The binder covers a broad surface of a surface-adhesin protein E-like domain-containing protein from Thermodesulfobium: a sheet of aromatic and aliphatic side chains, bordered by a helix and a glutamate-rich loop. All structures here are predictions, and every binding outcome is computed from them rather than measured.

Target sequence: MEDRWFLGVATEDEDYFIDTRSIQEENGFLEVIIKEVLKTESAKNRELEFIESKINKKVNLDHSLWKWRFNPKNMTYTILSIGYFDSDGKLLLNLKSDESDLHWEEIEPETAAENIFEAVKDVMQNKPERGL

Starting binder, a 91-residue minibinder: MKDKNFKGLTEEQFIKLFRELEELPREEFKELLRRLLRELAKQGKGEFYPVGNIFKFVTPDGAIYFIDLEEEPKEKLDKAIEIVEKVFAEQ

Backbone model:
């Protein structure tokens, strides 16, 4: 059985899973979907407060899906979108970047961005051997 | 791009600059706020994740903050100042 969700970053408050089936290489960029799962009440409360203020109702947050784009030529990244979901998979809130106004951040050492980027590269190196 | 004189800012300097942003036109406000939060992250004081009009900032101890660029300037600046006070209080 193939592991679709690879745990790429784990902190006390959060887990970040890489959707290994979402990895794409387009026009020199690497794109991937990352699932964020919050583990503590303090982290959940901050995100819930934000979400509930946007949609004006009480909800239960289960996870979010982030679409990341990496530029390996200059070691930068940008976040294209974040979708927030409840436990039934209902989309609660969707944040999207404007393609005409993308802002690129440097992949800094010892950050979640670096760990995610390295994990994506590791998955790509092993893709031809999937199903062994 | 000529990002100058944001390097090495102290807590007091960040707060002063954020307060000066309140008087700026909307687009200049957004750009300078982005640059200041990016500089804070480059100093190792957290991770900055801008997504469209939403700025997410995660402090080194895992606190999560959101700034919505469509909010009133005072609301945005209060949150930015809270972030700075939080990350500089961590010693």

In the starting model, the binder's first strand lays Tyr49 and Val51 against the target's sheet. Its third strand meets the target's helix through Ile64, Phe66 and Asp68, and its third helix extends Arg34, Arg38 and Lys42 toward the loop. Each trial edits the template, meaning the best design so far.

Trial 1. Carrying V51Y and G52Q, the binder is predicted to bind worse than the template. Binder Val51 nestles among target Ile79, Ile82, Leu95 and Lys96, and Gly52, in the adjoining loop, makes a backbone hydrogen bond with target Ser97. The variant cannot be placed reliably on the target. Added bulk may crowd this site, though either edit could be responsible.

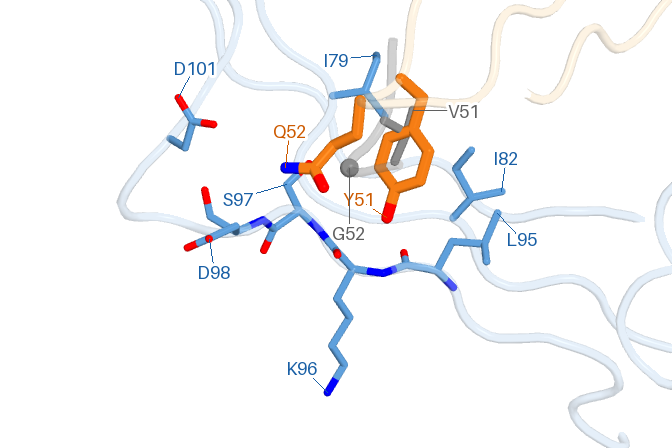
V51Y and G52Q near target Ile79, Ile82, Leu95 and Ser97, with old side chains gray, new ones orange and target residues blue. In every panel, a dashed line is a polar contact in that particular model; only those that persist from model to model count as bonds in the text.

Trial 2. Between the template and the R38E, V51M variant, the better predicted binder is the template. Binder Arg38 forms a salt bridge with target Glu105, which a glutamate would be expected to repel, and methionine is longer than the valine it replaces. With no dependable model of the complex, both explanations remain inferences.

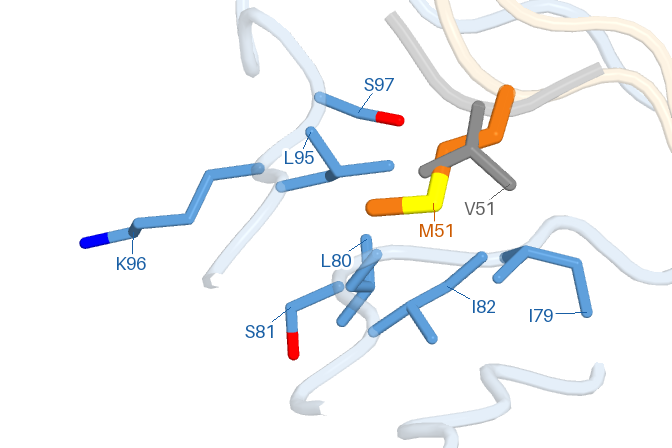
V51M near target Ile79, Ile82, Leu95 and Lys96.

Trial 3. With D61K in place, the binder is predicted to outperform the template. Binder Asp61 sits in a loop without steady target contact, and the lysine only grazes target Asp13. The contacts explain little, but a positive charge may suit this acidic target better than a negative one. D61K joins the template.

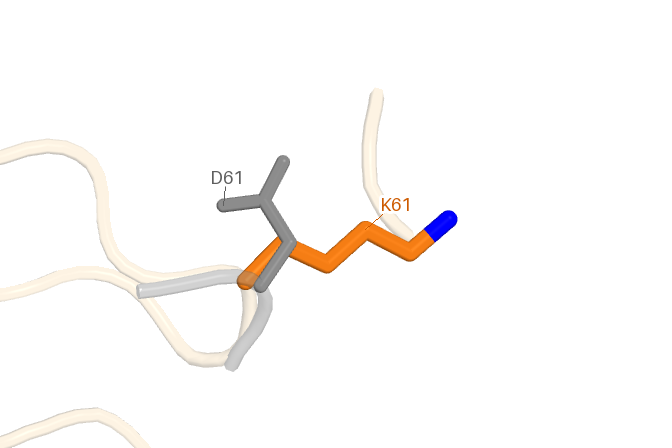
D61K, with no target residue near enough to be drawn.

Trial 4. Carrying E47K and F66M, the binder is expected to bind less well than the template. Binder Glu47, on the first strand, hardly reaches the target, whereas the lysine forms a salt bridge with target Glu14. Met66 lies against target Glu47 and Phe50, as the phenylalanine does, but binder Val51 loses target Lys96. These contacts do not show which edit is costly.

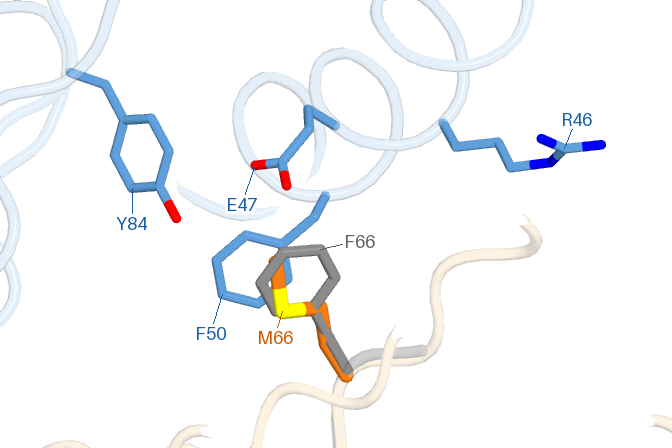
F66M near target Arg46, Glu47, Phe50 and Tyr84.

Trial 5. Of the template and the Y49L, F66L, D68E variant, the template is by far the better predicted binder. Binder Tyr49 spans target Trp66, Trp68, Tyr77 and Ile79, and leucine gives up Tyr77. Binder Leu66 keeps target Phe50 but loses target Glu47, while Glu68 preserves the salt bridge to target Lys54. Binder Val51 also leaves target Leu95 and Lys96. Thinner packing is a plausible cause, despite a new contact between binder Ile64 and target Leu38.

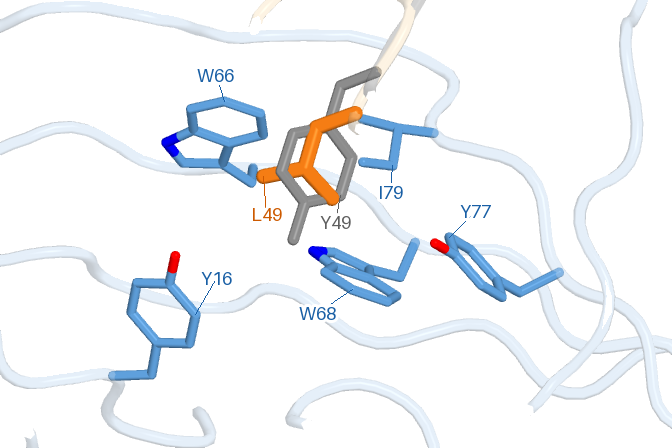
Y49L near target Trp66, Trp68, Tyr77 and Ile79.

Trial 6. With Y49F and G52P in place, the binder underperforms the template in the prediction. Binder Phe49 keeps target Trp68 and Ile79 but loses Trp66 and Tyr77. Pro52 presses against target Ile82, Leu95, Lys96 and Ser97, while neighbouring Val51 trades Leu95 and Lys96 for Trp66. Binder Lys56 loses its salt bridge to target Glu47. The strand appears to settle differently, and the new contacts do not seem to compensate.

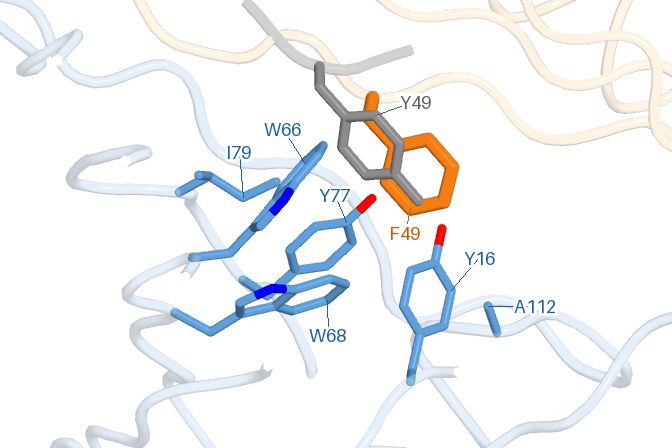
Y49F near target Trp66, Trp68, Tyr77 and Ile79.

Trial 7. Carrying A63E, the binder is predicted to bind much like the template. At this third-strand position neither alanine nor glutamate holds a steady target contact, which fits the outcome. Binder Tyr49 loses target Ile79 at no evident cost. The template is unchanged.

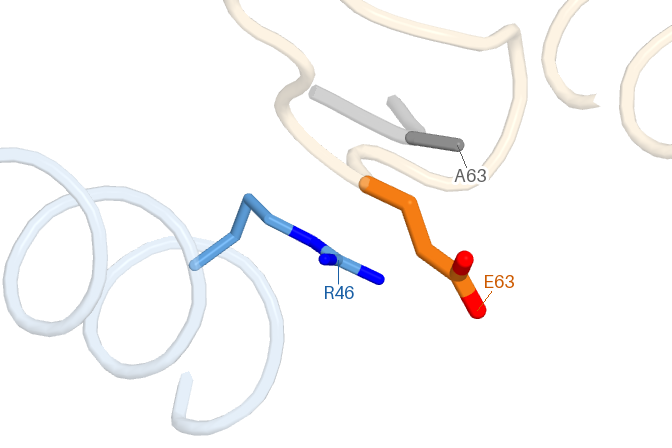
A63E near target Arg46.

Trial 8. Between the template and the F48Y variant, the prediction favors the template. Binder Phe48, on the first strand, only brushes target Tyr77 and Glu105. The tyrosine rests against Glu105 and makes a backbone hydrogen bond with Tyr77, and binder Lys56 gains a salt bridge to target Glu14. These gains leave the decline unexplained.

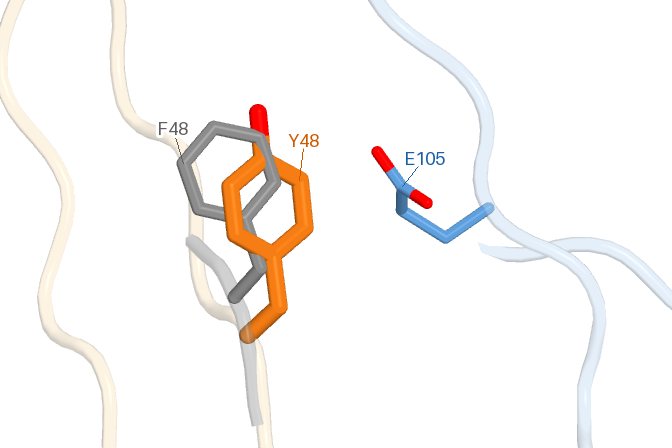
F48Y near target Glu105.

Trial 9. With R34S, R38N and V51W in place, the binder is predicted to fall far below the template. Binder Arg34 hydrogen-bonds to target His103 and Arg38 pairs with target Glu105; the short, neutral replacements probably cannot do the same. Tryptophan also brings a large ring into the valine's hydrophobic site. No trustworthy arrangement of the complex emerges, and the effects cannot be separated.

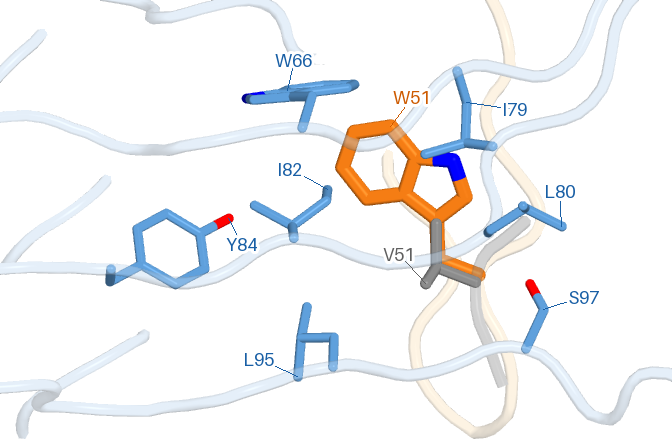
V51W laid onto the earlier design's pose, near target Trp66, Ile79, Ile82 and Leu95.

Trial 10. Carrying V51M, A63W and D68E, the binder is expected to bind far worse than the template, and its placement is uncertain. Tryptophan replaces a binder alanine with no steady contact, and glutamate lengthens the side chain that pairs with target Lys54. Every variant so far that enlarges binder Val51 has lacked a reliable model, suggesting limited room there, although each carries other edits.

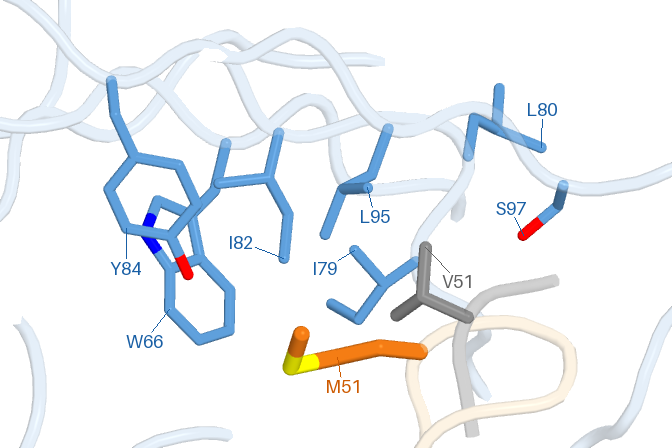
V51M near target Trp66, Ile79, Ile82 and Leu95.

Trial 11. Of the template and the F48Y, Y49L, F66L variant, the better modelled binder is the template. Binder Tyr48 repeats its contacts from trial 8, and Leu66 retains target Glu47 and Phe50. Leu49 keeps only target Trp68, while binder Val51 trades target Leu95 and Lys96 for Ser81. Leucine again covers less of the aromatic patch, but F48Y is unfavorable alone and could account for the result.

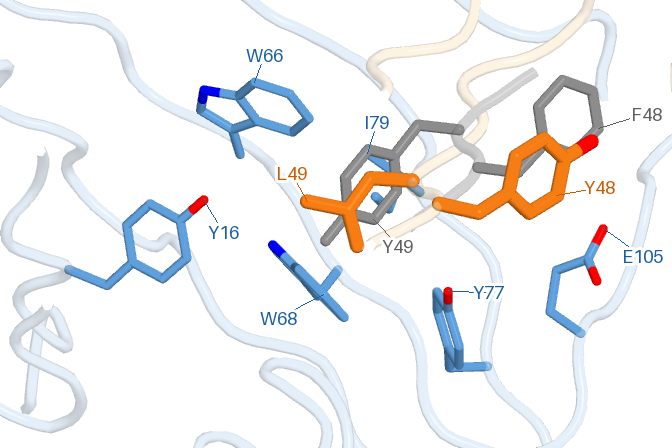
Y49L and F48Y near target Trp66, Trp68, Tyr77 and Glu105.

Trial 12. With A63E and F66N in place, the binder is predicted to outperform the template by a large margin. Binder Asn66 still touches target Phe50 and now hydrogen-bonds to target Glu47, which phenylalanine's ring cannot do. Binder Glu63 gains a hydrogen bond to target Ser42 and a salt bridge to Arg46. Binder Lys56 loses target Glu36 but hydrogen-bonds to Tyr84. Since A63E alone is neutral, F66N makes the difference, possibly in cooperation with it; a small amide may fit this partly polar helix face better than a ring. Both edits are carried forward.

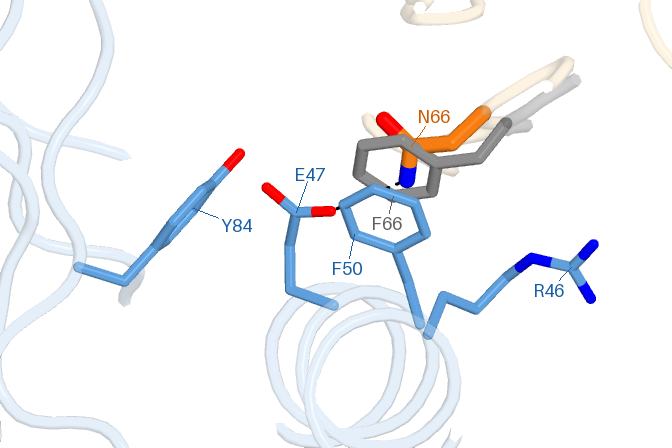
F66N near target Arg46, Glu47, Phe50 and Tyr84.

Trial 13. Carrying E47K and Y65F, the binder is expected to bind about as well as the template. Binder Glu47 now lies close to the like-charged target Glu14, and lysine turns that encounter into a salt bridge. Binder Phe65, on the third strand, leans on target Arg46 as the tyrosine does. Binder Lys42 loses its salt bridge to target Glu106, and binder Lys86 approaches the positive Arg46, so gains and losses may cancel. Neither edit is kept.

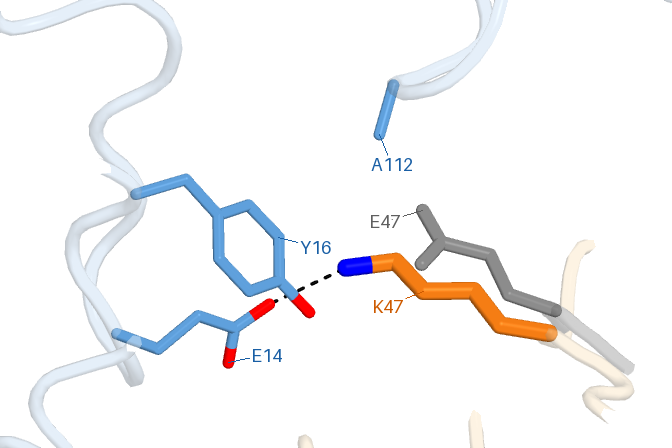
E47K near target Glu14, Tyr16 and Ala112.

Trial 14. Between the template and the G46A, E47K, F55L variant, the better predicted binder is the variant. Binder Lys47 again replaces a likely repulsion with a salt bridge to target Glu14. Binder loop position 46 has no steady contact before or after, and Leu55, on the second strand, drops the phenylalanine's faint contact with target His103. Binder Arg34 gains a hydrogen bond to His103, while salt bridges to target Asp101, Glu105 and Arg46 disappear. E47K cannot take sole credit, since its earlier combinations bring no gain. All three edits enter the template.

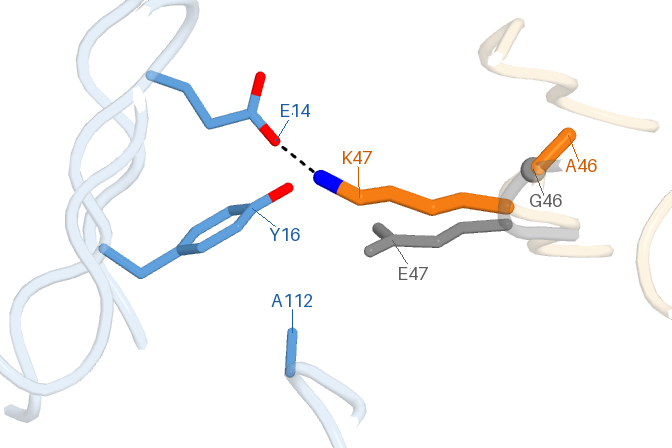
E47K and G46A near target Glu14, Tyr16 and Ala112.

Trial 15. With E63R in place, the binder roughly matches the template in predicted binding. Binder Glu63's hydrogen bond to target Ser42 and salt bridge to Arg46 give way to an arginine lying against Arg46, despite their like charges. Those polar links therefore seem to contribute little, consistent with trial 7. The template keeps Glu63.

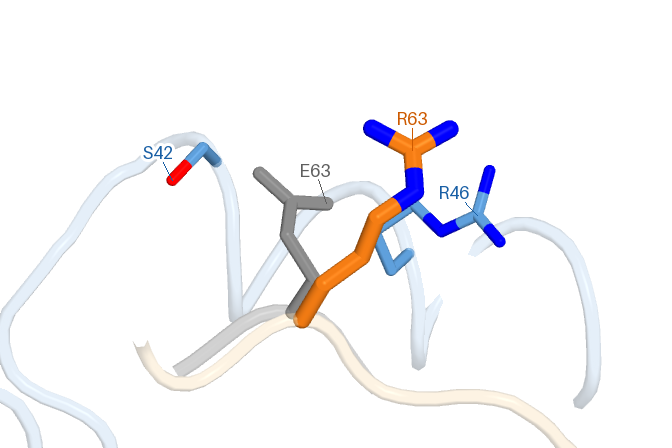
E63R near target Ser42 and Arg46.

Trial 16. Carrying R34M and Y49H, the binder is predicted to bind similarly to the template. Binder Met34 stays against target His103 without the arginine's hydrogen bond. Binder His49 loses target Trp68 and Ile79 but retains Trp66 and Tyr77, hydrogen-bonding to the latter. New links from binder Lys30 to target Asp101 and binder Lys47 to target Tyr16 may offset the losses. Unlike leucine and phenylalanine, histidine keeps Tyr77, hinting that a polar ring suits this site. The edits are not adopted.

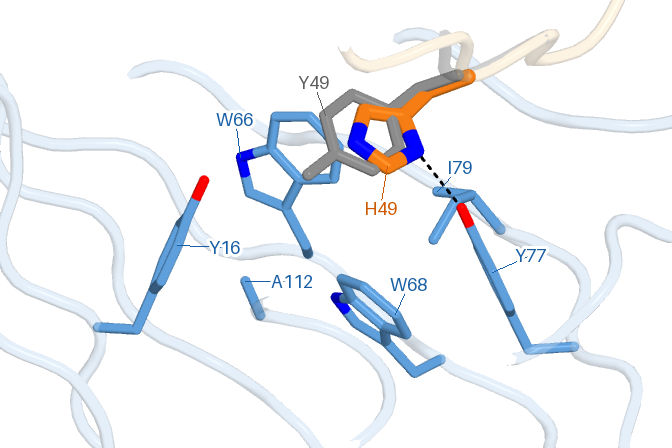
Y49H near target Trp66, Trp68, Tyr77 and Ile79.

Trial 17. Of the template and the K56R, G62S, N66S variant, the template is much the better predicted binder. Binder Arg56, on the second strand, keeps target Glu47 and Trp66 and adds a salt bridge to Glu36, but lacks the lysine's hydrogen bond to Tyr84. Binder Ser62 hydrogen-bonds to target Asp13, which glycine only skims, while binder Ile64 loses target Ala43. Binder Ser66 retains target Phe50 but not the hydrogen bond to Glu47. That loss fits the reading of trial 12, though any of the edits may contribute.

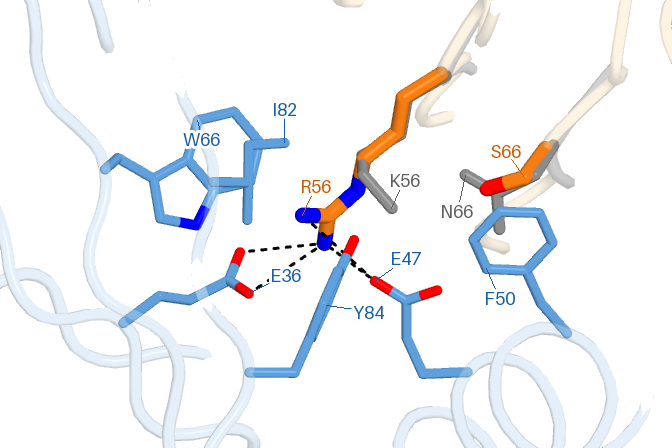
K56R and N66S near target Glu36, Glu47, Phe50 and Tyr84.

The best design overall comes from trial 14 and carries G46A, E47K, F55L, D61K, A63E and F66N. It is predicted to bind far better than the start, with a confidently modelled interface.

Final sequence: MKDKNFKGLTEEQFIKLFRELEELPREEFKELLRRLLRELAKQGKAKFYPVGNILKFVTPKGEIYNIDLEEEPKEKLDKAIEIVEKVFAEQ

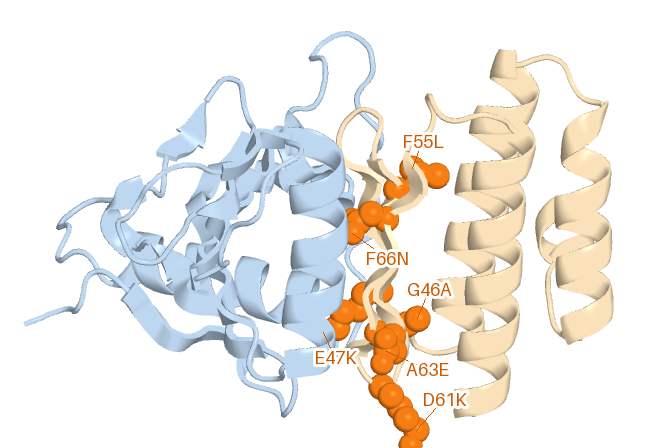
The final complex, with the target pale blue, the binder pale orange and side chains that differ from the start as orange spheres.

On the target's sheet, the predictions favor a compact valine at binder position 51, among target Ile79, Ile82 and Leu95, followed by glycine. They favor a polar ring at binder position 49 that reaches target Trp66 and Tyr77, with tyrosine retained and histidine apparently tolerated. Along the target's helix, the clearest gain comes with asparagine at binder position 66, serving both target Glu47 and Phe50. It is accompanied by binder Ile54 and Ile64 for packing, Lys56 for target Glu47 and Tyr84, and Asp68 for target Lys54. Binder position 63 accepts either charge.

Around the acidic rim, the predictions favor lysine at binder position 61. The best design also sets Lys47 against target Glu14, and Arg38 and Lys42 against target Glu105, Glu106 and Glu108, though these residues' individual contributions are untested. They disfavor tyrosine at binder position 48 and, on evidence from combined edits only, larger residues at 51 or 52, loss of the positive charge at 38, leucine or phenylalanine at 49, and serine at 66.